The target was a response regulator receiver domain-containing protein from Chitinophaga: MDPALYSGRFQQISSKNVLVIDSDVVFGQAFKSALERVHFSVNLQQDADSALQLLHHHNYDLIILDSFWDPTSVEELVASIRNRCSAPIIVYATAGIGEIANKCRKAGAAAYLVKNSKDIPSLLVKIIALTSTQVEHRV

The starting nanobody, numbered sequentially along its chain, was: QVQLQESGGGLVQAGGSLRLSCAASGSISNFYLMGWYRQAPGKQRELVAVIVADVPLYADSVKGRFTISRDNAKNTVYLQMDSLRPEDTAVYYCNAALKRDRNVNYWGQGTQVTVSS

Predicted complex (target, then binder):
């Protein structure tokens, strides 16, 4: 039994666990660091096969996937991830291409974001917004 | 349970300023996230400004014009809105999440901000 399921008597079980799949070392590390500053727990994988292996043994609250892969298309990777887990999948890319965004959505992505390598805080704002609206409650 | 109560909304001329307040029923030091979203008629609710893990973040549309701050002694988060534009017209909602359970968000009832040209 996973100890995280007994949250009532323990300290906060975890910050949100995020898997980032991005072969760009420089951007990937900078993005990981930005997410960690706002208390996400981030595993960065530069290789798609390694990321898929992790999904067999570990649960993530969010998966963020770069759009550029070769020879496998990004929508094929989205489908492969969806087959392994139910966590939301966000795809990000340096350029917004509506056809690719539609293919990712049909394959199971929750969102498609355009990233600006010179403005990681703007991307972080979008991630926070998407992950903060899961429960609506008027008080 | 967390209760959030907004105040400070109203009608203001373009170029003017308003300060929104959100008072929380508990200590805001227990919050992982506290801030402001807005929703204009017929549009989706969008993030305006938030303090998350002590880091202030702003939507691109408000950077340089809006400032988020908090006062732990008053259990209150503020949104100072300067150089207001008609496009800022919306219902503004206070939003918070506790450090203990970051997947549960609390919302206030909202306060109307109207910016006339």
């Amino acid at each position: 039994m996973d100890p995280a399921l007994y949250s009532g008597r323990f300290q906060q079980i975890s910050s949100k666990n995020v898997l980032v799949i991005d072969s760009d070392v420089v951007f990937g590390q900078a993005f990981k660091s930005a997410l960690e500053r706002v208390h996400f727990s981030v595993n960065l994988q530069q290789d798609a096969d390694s990321a898929l292996q992790l999904l067999h043994h570990h649960n993530y609250d969010l998966i963020i996937l770069d759009s550029f892969w070769d020879p496998t298309s990004v929508e094929e990777l989205v489908a492969s991830i969806r087959n392994r887990c139910s966590a939301p999948i966000i795809v990000y890319a340096t350029a917004g291409i509506g056809e690719i965004a539609n293919k990712c959505r049909k394959a199971g992505a929750a969102a498609y974001l355009v990233k600006n390598s010179k403005d990681i805080p703007s991307l972080l704002v979008k991630i926070i917004a998407l992950t903060s609206t899961q429960v609506e409650h008027r008080v | 349970q967390v209760q959030l109560q907004e105040s400070g909304g109203g009608l203001v001329q373009a170029g003017g300023s308003l300060r929104l307040s959100c008072a929380a029923s508990g200590s805001i030091s227990n919050f992982y996230l506290m801030g402001w979203y807005r929703q204009a008629p017929g549009k989706q609710r969008e993030l305006v400004a938030v303090i998350v893990a002590d880091v202030p973040l702003y939507a691109d549309s408000v950077k340089g014009r809006f400032t988020i701050s908090r006062d732990n002694a008053k259990n209150t988060v503020y949104l100072q809105m300067d150089s207001l534009r008609p496009e800022d017209t919306a219902v503004y909602y206070c939003n918070a999440a506790l450090k203990r359970d970051r997947n549960v968000n609390y919302w206030g009832q909202g306060t109307q901000v109207t910016v006339s040209s």

All structures and outcomes here were computed, and none was confirmed by experiment.

The first mutant changed the binder's tyrosine 32 to histidine, a substitution predicted to be strongly affinity-reducing. Tyr32, in CDR1, had hydrogen-bonded to the backbone of target Val38 at the end of a helix. With histidine there, the nanobody could not be placed reliably on the target. Histidine can also donate a hydrogen bond, but it may have lacked the reach of the tyrosine hydroxyl. The starting design remained the incumbent.

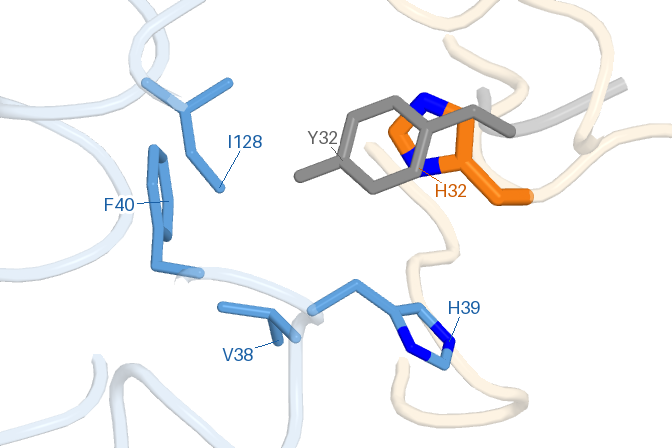
Tyrosine 32 to histidine near target Val38, His39, Phe40 and Ile128, with the old side chain gray, the new one orange and target residues blue. Here and below, any dashes link polar atoms that lie close in one sampled model; some don't hold up in repeat predictions, and the text doesn't count them.

The next mutant combined tyrosine 58 to tryptophan in CDR2 with arginine 102 to glutamate in CDR3. Its modelled grip on the target was far looser than before. Tyr58 had only grazed target Val125, whereas Arg102 had rested against target Ser15 and hydrogen-bonded to the backbone of His39. No dependable binding mode emerged, and both substitutions were dropped. Glutamate reverses the charge and cannot replace arginine as a hydrogen-bond donor, which made it a plausible culprit, although the bulkier tryptophan could also have contributed.

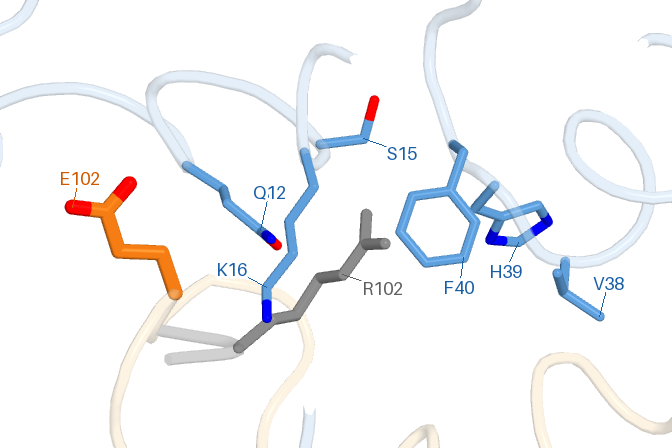
Arginine 102 to glutamate, laid onto the earlier pose, near target Ser15, Lys16 and His39.

For leucine 57 to tryptophan with tyrosine 106 to leucine, the call was that predicted binding stayed about flat. In CDR2, Leu57 had lain against Leu124 and Val125 of a target helix. Trp57 met Val125 and Ala129 instead, with the nanobody sitting differently. In CDR3, the faint contact between Tyr106 and target His137 was gone. The hydrophobic helix face apparently accommodated a larger side chain without net benefit in this pairing, so the incumbent stayed.

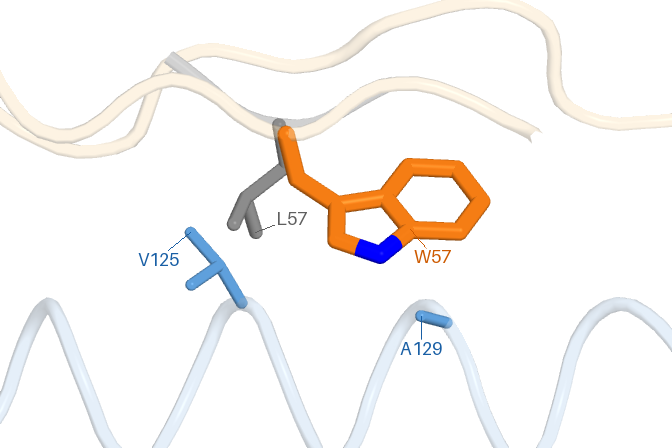
Leucine 57 to tryptophan, with the old binder laid onto the new pose, beside target Val125 and Ala129.

Valine 52 to proline together with asparagine 103 to tyrosine was computed to be sharply affinity-reducing. Val52 in CDR2 had touched both Val38 and Ile128, bridging two target helices, and Asn103 in CDR3 had hydrogen-bonded to target Lys16. The mutant had no well-defined placement and was discarded. Proline may have distorted CDR2, or tyrosine may have been too large for the polar site by Lys16, but the two effects could not be separated.

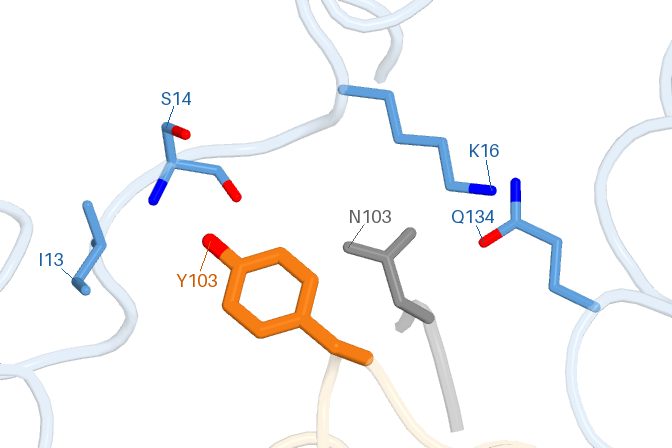
Asparagine 103 to tyrosine, laid onto the earlier pose, near target Ile13, Ser14, Lys16 and Gln134.

With lysine 99 to asparagine and arginine 102 to glutamine, both in CDR3, the predicted grip was much looser than the incumbent's. Lys99 had no consistent partner at this stage, while Arg102 supplied the bond to the backbone of target His39. The mutant's position on the target was uncertain. Glutamine might have been too short to keep that bond, though removing two positive charges from one loop could also have mattered. Neither substitution was kept.

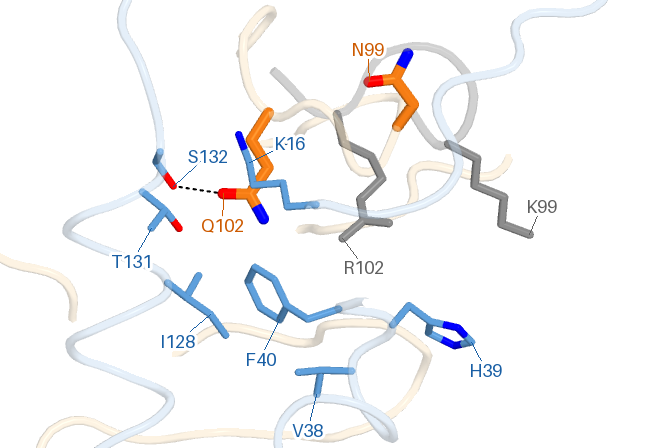
Arginine 102 to glutamine and lysine 99 to asparagine, with target residues including Lys16, His39 and Ser132.

The call for tyrosine 58 to valine, made alone, was that predicted binding went up. The contacts did not explain why. Valine skimmed target Val125 just as tyrosine had, and elsewhere the binder lost the packing of Asn105 against target Ser132 and of Trp107 against target Thr133. A small, beta-branched residue may have suited the local CDR2 backbone better, but that was only a guess. This mutant became the incumbent.

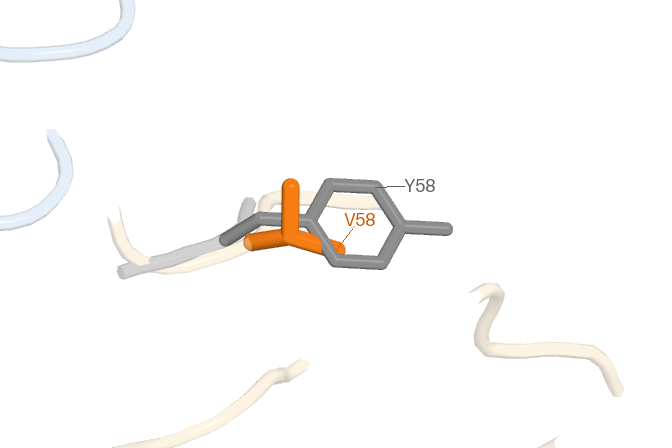
Tyrosine 58 to valine, with the old binder laid onto the new pose and no target residue near enough to draw.

On that background, serine 29 to leucine plus alanine 53 to valine was predicted to be affinity-enhancing. Position 29 in CDR1 made no lasting target contact with either side chain. Val53 in CDR2 sat against target Val38 and His39, as alanine had, and its two extra methyl groups may have filled that space more snugly. The pairing left the credit uncertain, and both substitutions joined Val58 in the incumbent.

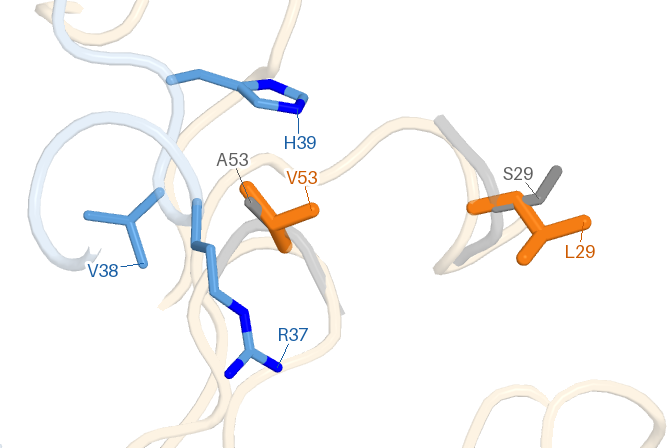
Alanine 53 to valine and serine 29 to leucine, with target Arg37, Val38 and His39.

The mutant carrying leucine 57 to phenylalanine and arginine 102 to asparagine had a far looser computed grip. In the incumbent, Leu57 still leaned on target Leu124 and Val125, and Arg102 lay against target His39 while bonding to its backbone. No trustworthy complex was obtained, and the pair was rejected. Since an even larger aromatic had been tolerated at 57, albeit in another background and pose, suspicion fell more on shortening Arg102.

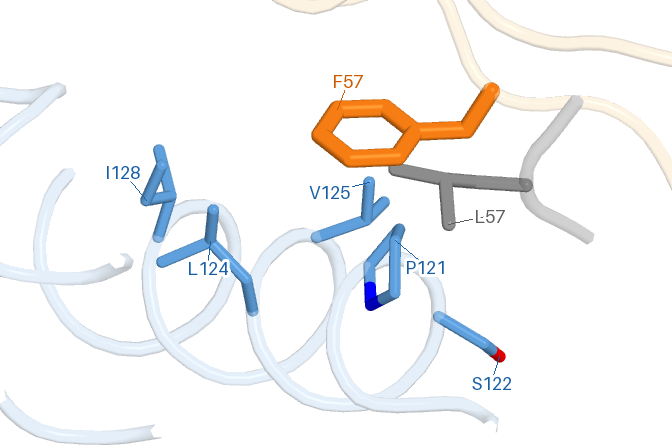
Leucine 57 to phenylalanine near target Pro121, Leu124, Val125 and Ile128.

Valine 52 to tryptophan with alanine 59 to tyrosine was modelled as severely affinity-reducing. Both substitutions put large rings where CDR2 had small side chains, with Val52 tucked against target Val38 and Ile128 and Ala59 just brushing target Val125. The nanobody no longer settled convincingly on the target. Crowding at either position was a reasonable explanation, and the incumbent stood.

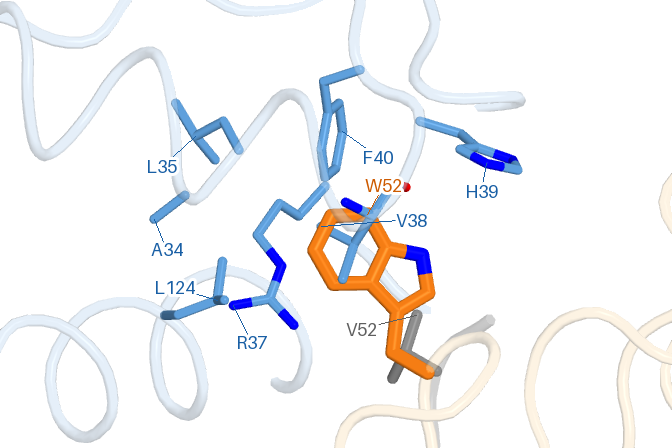
Valine 52 to tryptophan, laid onto the earlier pose, near target Leu35, Val38, Phe40 and Leu124.

For valine 104 to isoleucine, the call on predicted binding was essentially flat. Val104 in CDR3 had no regular target partner, and the slightly longer isoleucine only just reached target His137. One more carbon at the rim of the interface probably buried too little surface to matter, and valine was retained.

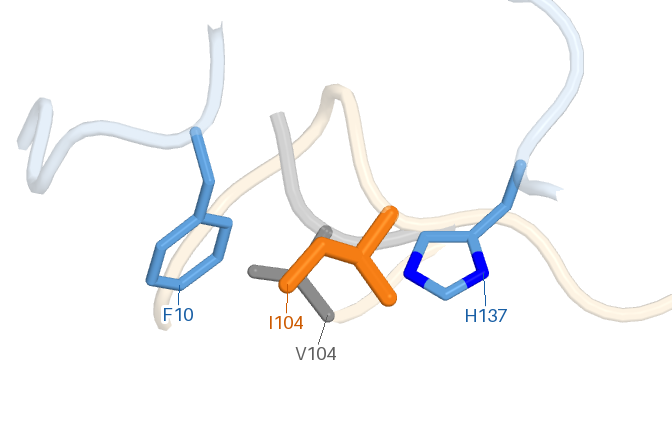
Valine 104 to isoleucine with target Phe10 and His137.

Changing tyrosine 32 to valine and valine 53 back to alanine was heavily affinity-reducing in the prediction. By then Tyr32 both packed against target Val38 and bonded to its backbone, while Val53 covered target Val38 and His39. The substitutions trimmed two side chains from the same patch and removed the hydroxyl, which may be why no clear binding mode remained. Neither was carried forward.

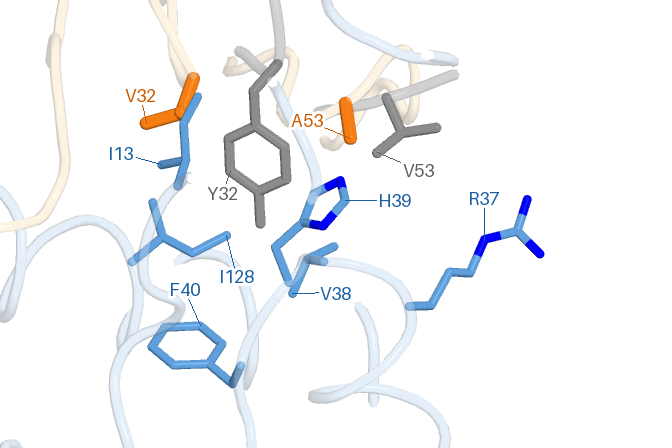
Tyrosine 32 to valine and valine 53 to alanine around target Ile13, Arg37, Val38 and His39.

Tyrosine 32 to threonine with arginine 102 to tyrosine left the expected grip much looser than before. The original residues had bonded to the backbone at neighbouring target positions, Val38 and His39, and without them the complex could not be modelled with confidence. Both replacements carry hydroxyls, so simply offering a donor seemed insufficient, and reach and geometry probably mattered too. The incumbent was unchanged.

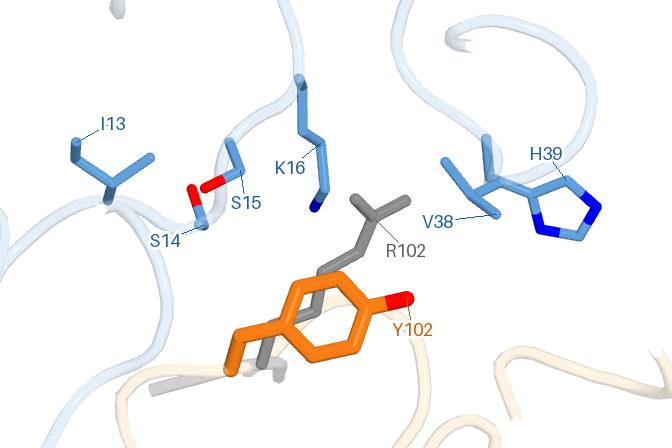
Arginine 102 to tyrosine, laid onto the earlier pose, near target Ser14, Lys16, Val38 and His39.

The call for two reversions, valine 53 to alanine and valine 58 to tyrosine, was that predicted binding went far down. Val53 had contacted target Val38 and His39, Val58 had lightly touched target Val125, and the reverted binder found no reliable seat. It differed from the starting design only by Leu29, which suggested that leucine was no help on its own and that one or both valines mattered. Both valines stayed.

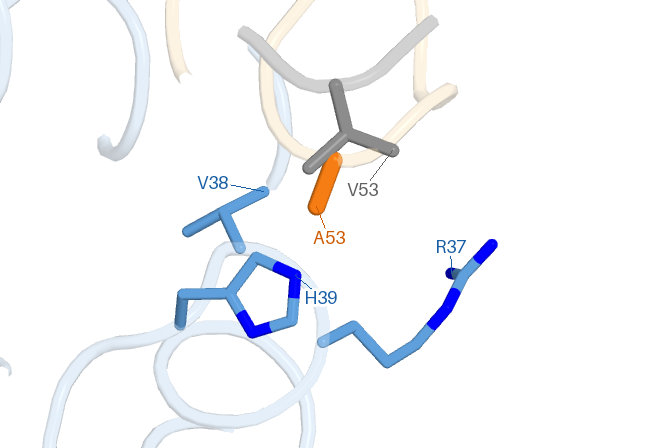
Valine 53 to alanine beside target Arg37, Val38 and His39.

Tyrosine 32 to glycine with valine 50 to isoleucine was predicted to be strongly affinity-reducing. Glycine removed the ring and hydroxyl that had engaged target Val38, and may also have made CDR1 more flexible. Val50 in CDR2 had made only glancing contact with target Ile128. The mutant's placement was unresolved and it was set aside. Losing Tyr32 was the likelier cause, given the histidine result, though Ile50 was not tested separately.

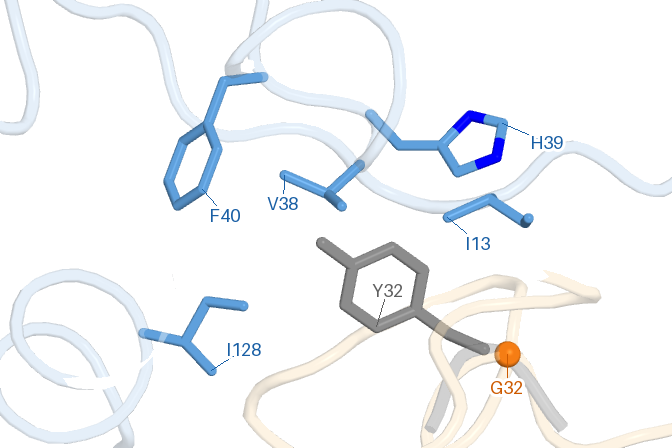
Tyrosine 32 to glycine near target Ile13, Val38, His39 and Ile128.

With asparagine 30 to aspartate and asparagine 103 to aspartate, the modelled grip was tighter than before. Position 30 in CDR1 had no stable target contact in either form. Asn103 had been resting against target Gln12 in the incumbent, whereas Asp103 formed a salt bridge with Lys16 on a target strand. A carboxylate of nearly the same size as the amide offered a plausible match for that lysine, although its effect was not isolated from Asp30.

Other contacts shifted as well. Binder Lys99 gained a backbone-to-backbone hydrogen bond with target Ser14, Tyr32 reached target Ile13 and Leu47 picked up target Val125, while Val53 lost its packing against target Val38. This mutant became the incumbent.

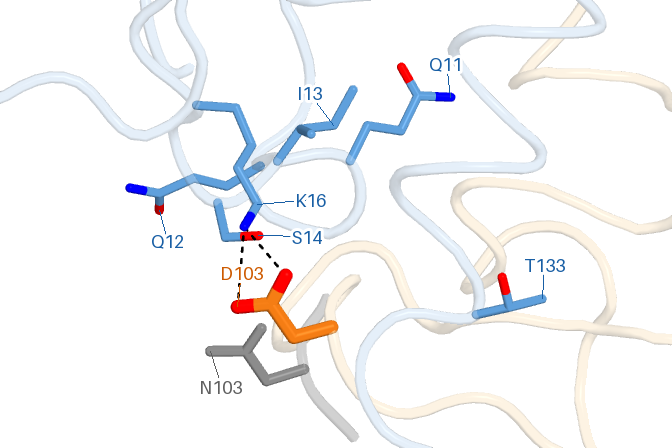
Asparagine 103 to aspartate near target Gln12, Ser14 and Lys16.

For asparagine 105 to aspartate, the call was that computed binding went steeply down. Asn105 in CDR3 had hardly touched target Ser132, yet the mutant lacked any convincing orientation, so the contacts did not account for the size of the loss. Perhaps a charge with no positive partner was costly to bury, or it disturbed a loop that already held Asp103. Asparagine was kept.

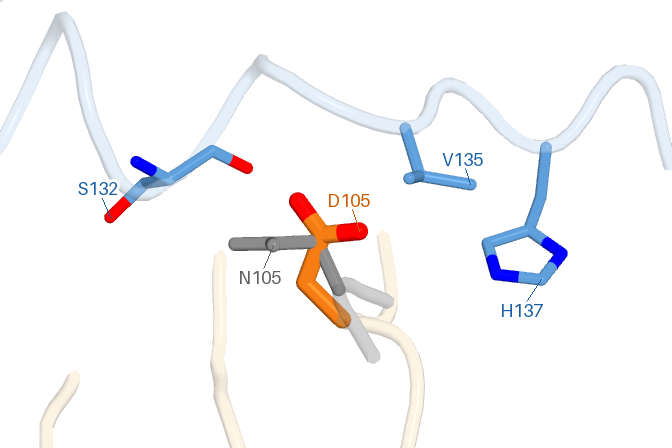
Asparagine 105 to aspartate, laid onto the earlier pose, near target Ser132, Val135 and His137.

The best design overall carried serine 29 to leucine, asparagine 30 to aspartate, alanine 53 to valine, tyrosine 58 to valine and asparagine 103 to aspartate. It was predicted to bind far better than the start, with moderate confidence in the modelled interface.

Its sequence was: QVQLQESGGGLVQAGGSLRLSCAASGSILDFYLMGWYRQAPGKQRELVAVIVVDVPLVADSVKGRFTISRDNAKNTVYLQMDSLRPEDTAVYYCNAALKRDRDVNYWGQGTQVTVSS

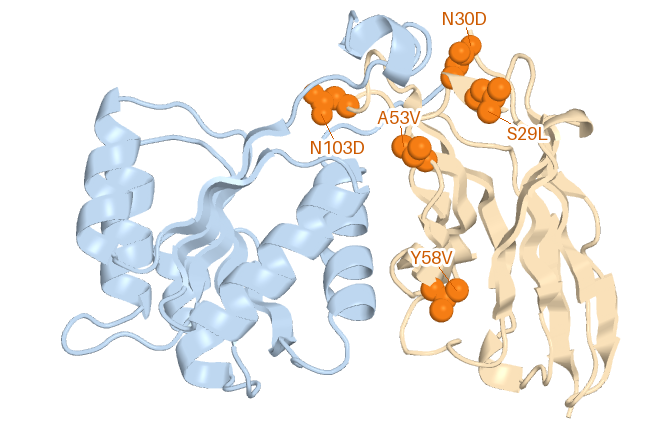
The final complex, with the target pale blue, the binder pale orange and side chains that differ from the start as orange spheres.

Taken together, the predictions favored a binder that engaged the target backbone at Val38 and His39 with long hydrogen-bond donors, namely Tyr32 and Arg102. Every mutant replacing either fared far worse, although only Tyr32 was changed alone. Beside them, aliphatic side chains covered the target's helices and adjoining loop: binder Val52, Val53 and Val55 lay over target Arg37 to His39, and Leu57 and framework Leu47 lay along the face running from target Pro121 to Ala129. Valine was preferred to tyrosine at binder position 58 despite making little contact.

The favored design also paired charges, with binder Asp103 against target Lys16 and the unvaried framework Lys63 against target Asp119. The predictions argued against shortening Tyr32 or Arg102 and against aspartate at 105. More tentatively, since these came in double mutants, they also disfavored proline or tryptophan at 52 and tyrosine at 59 or 103.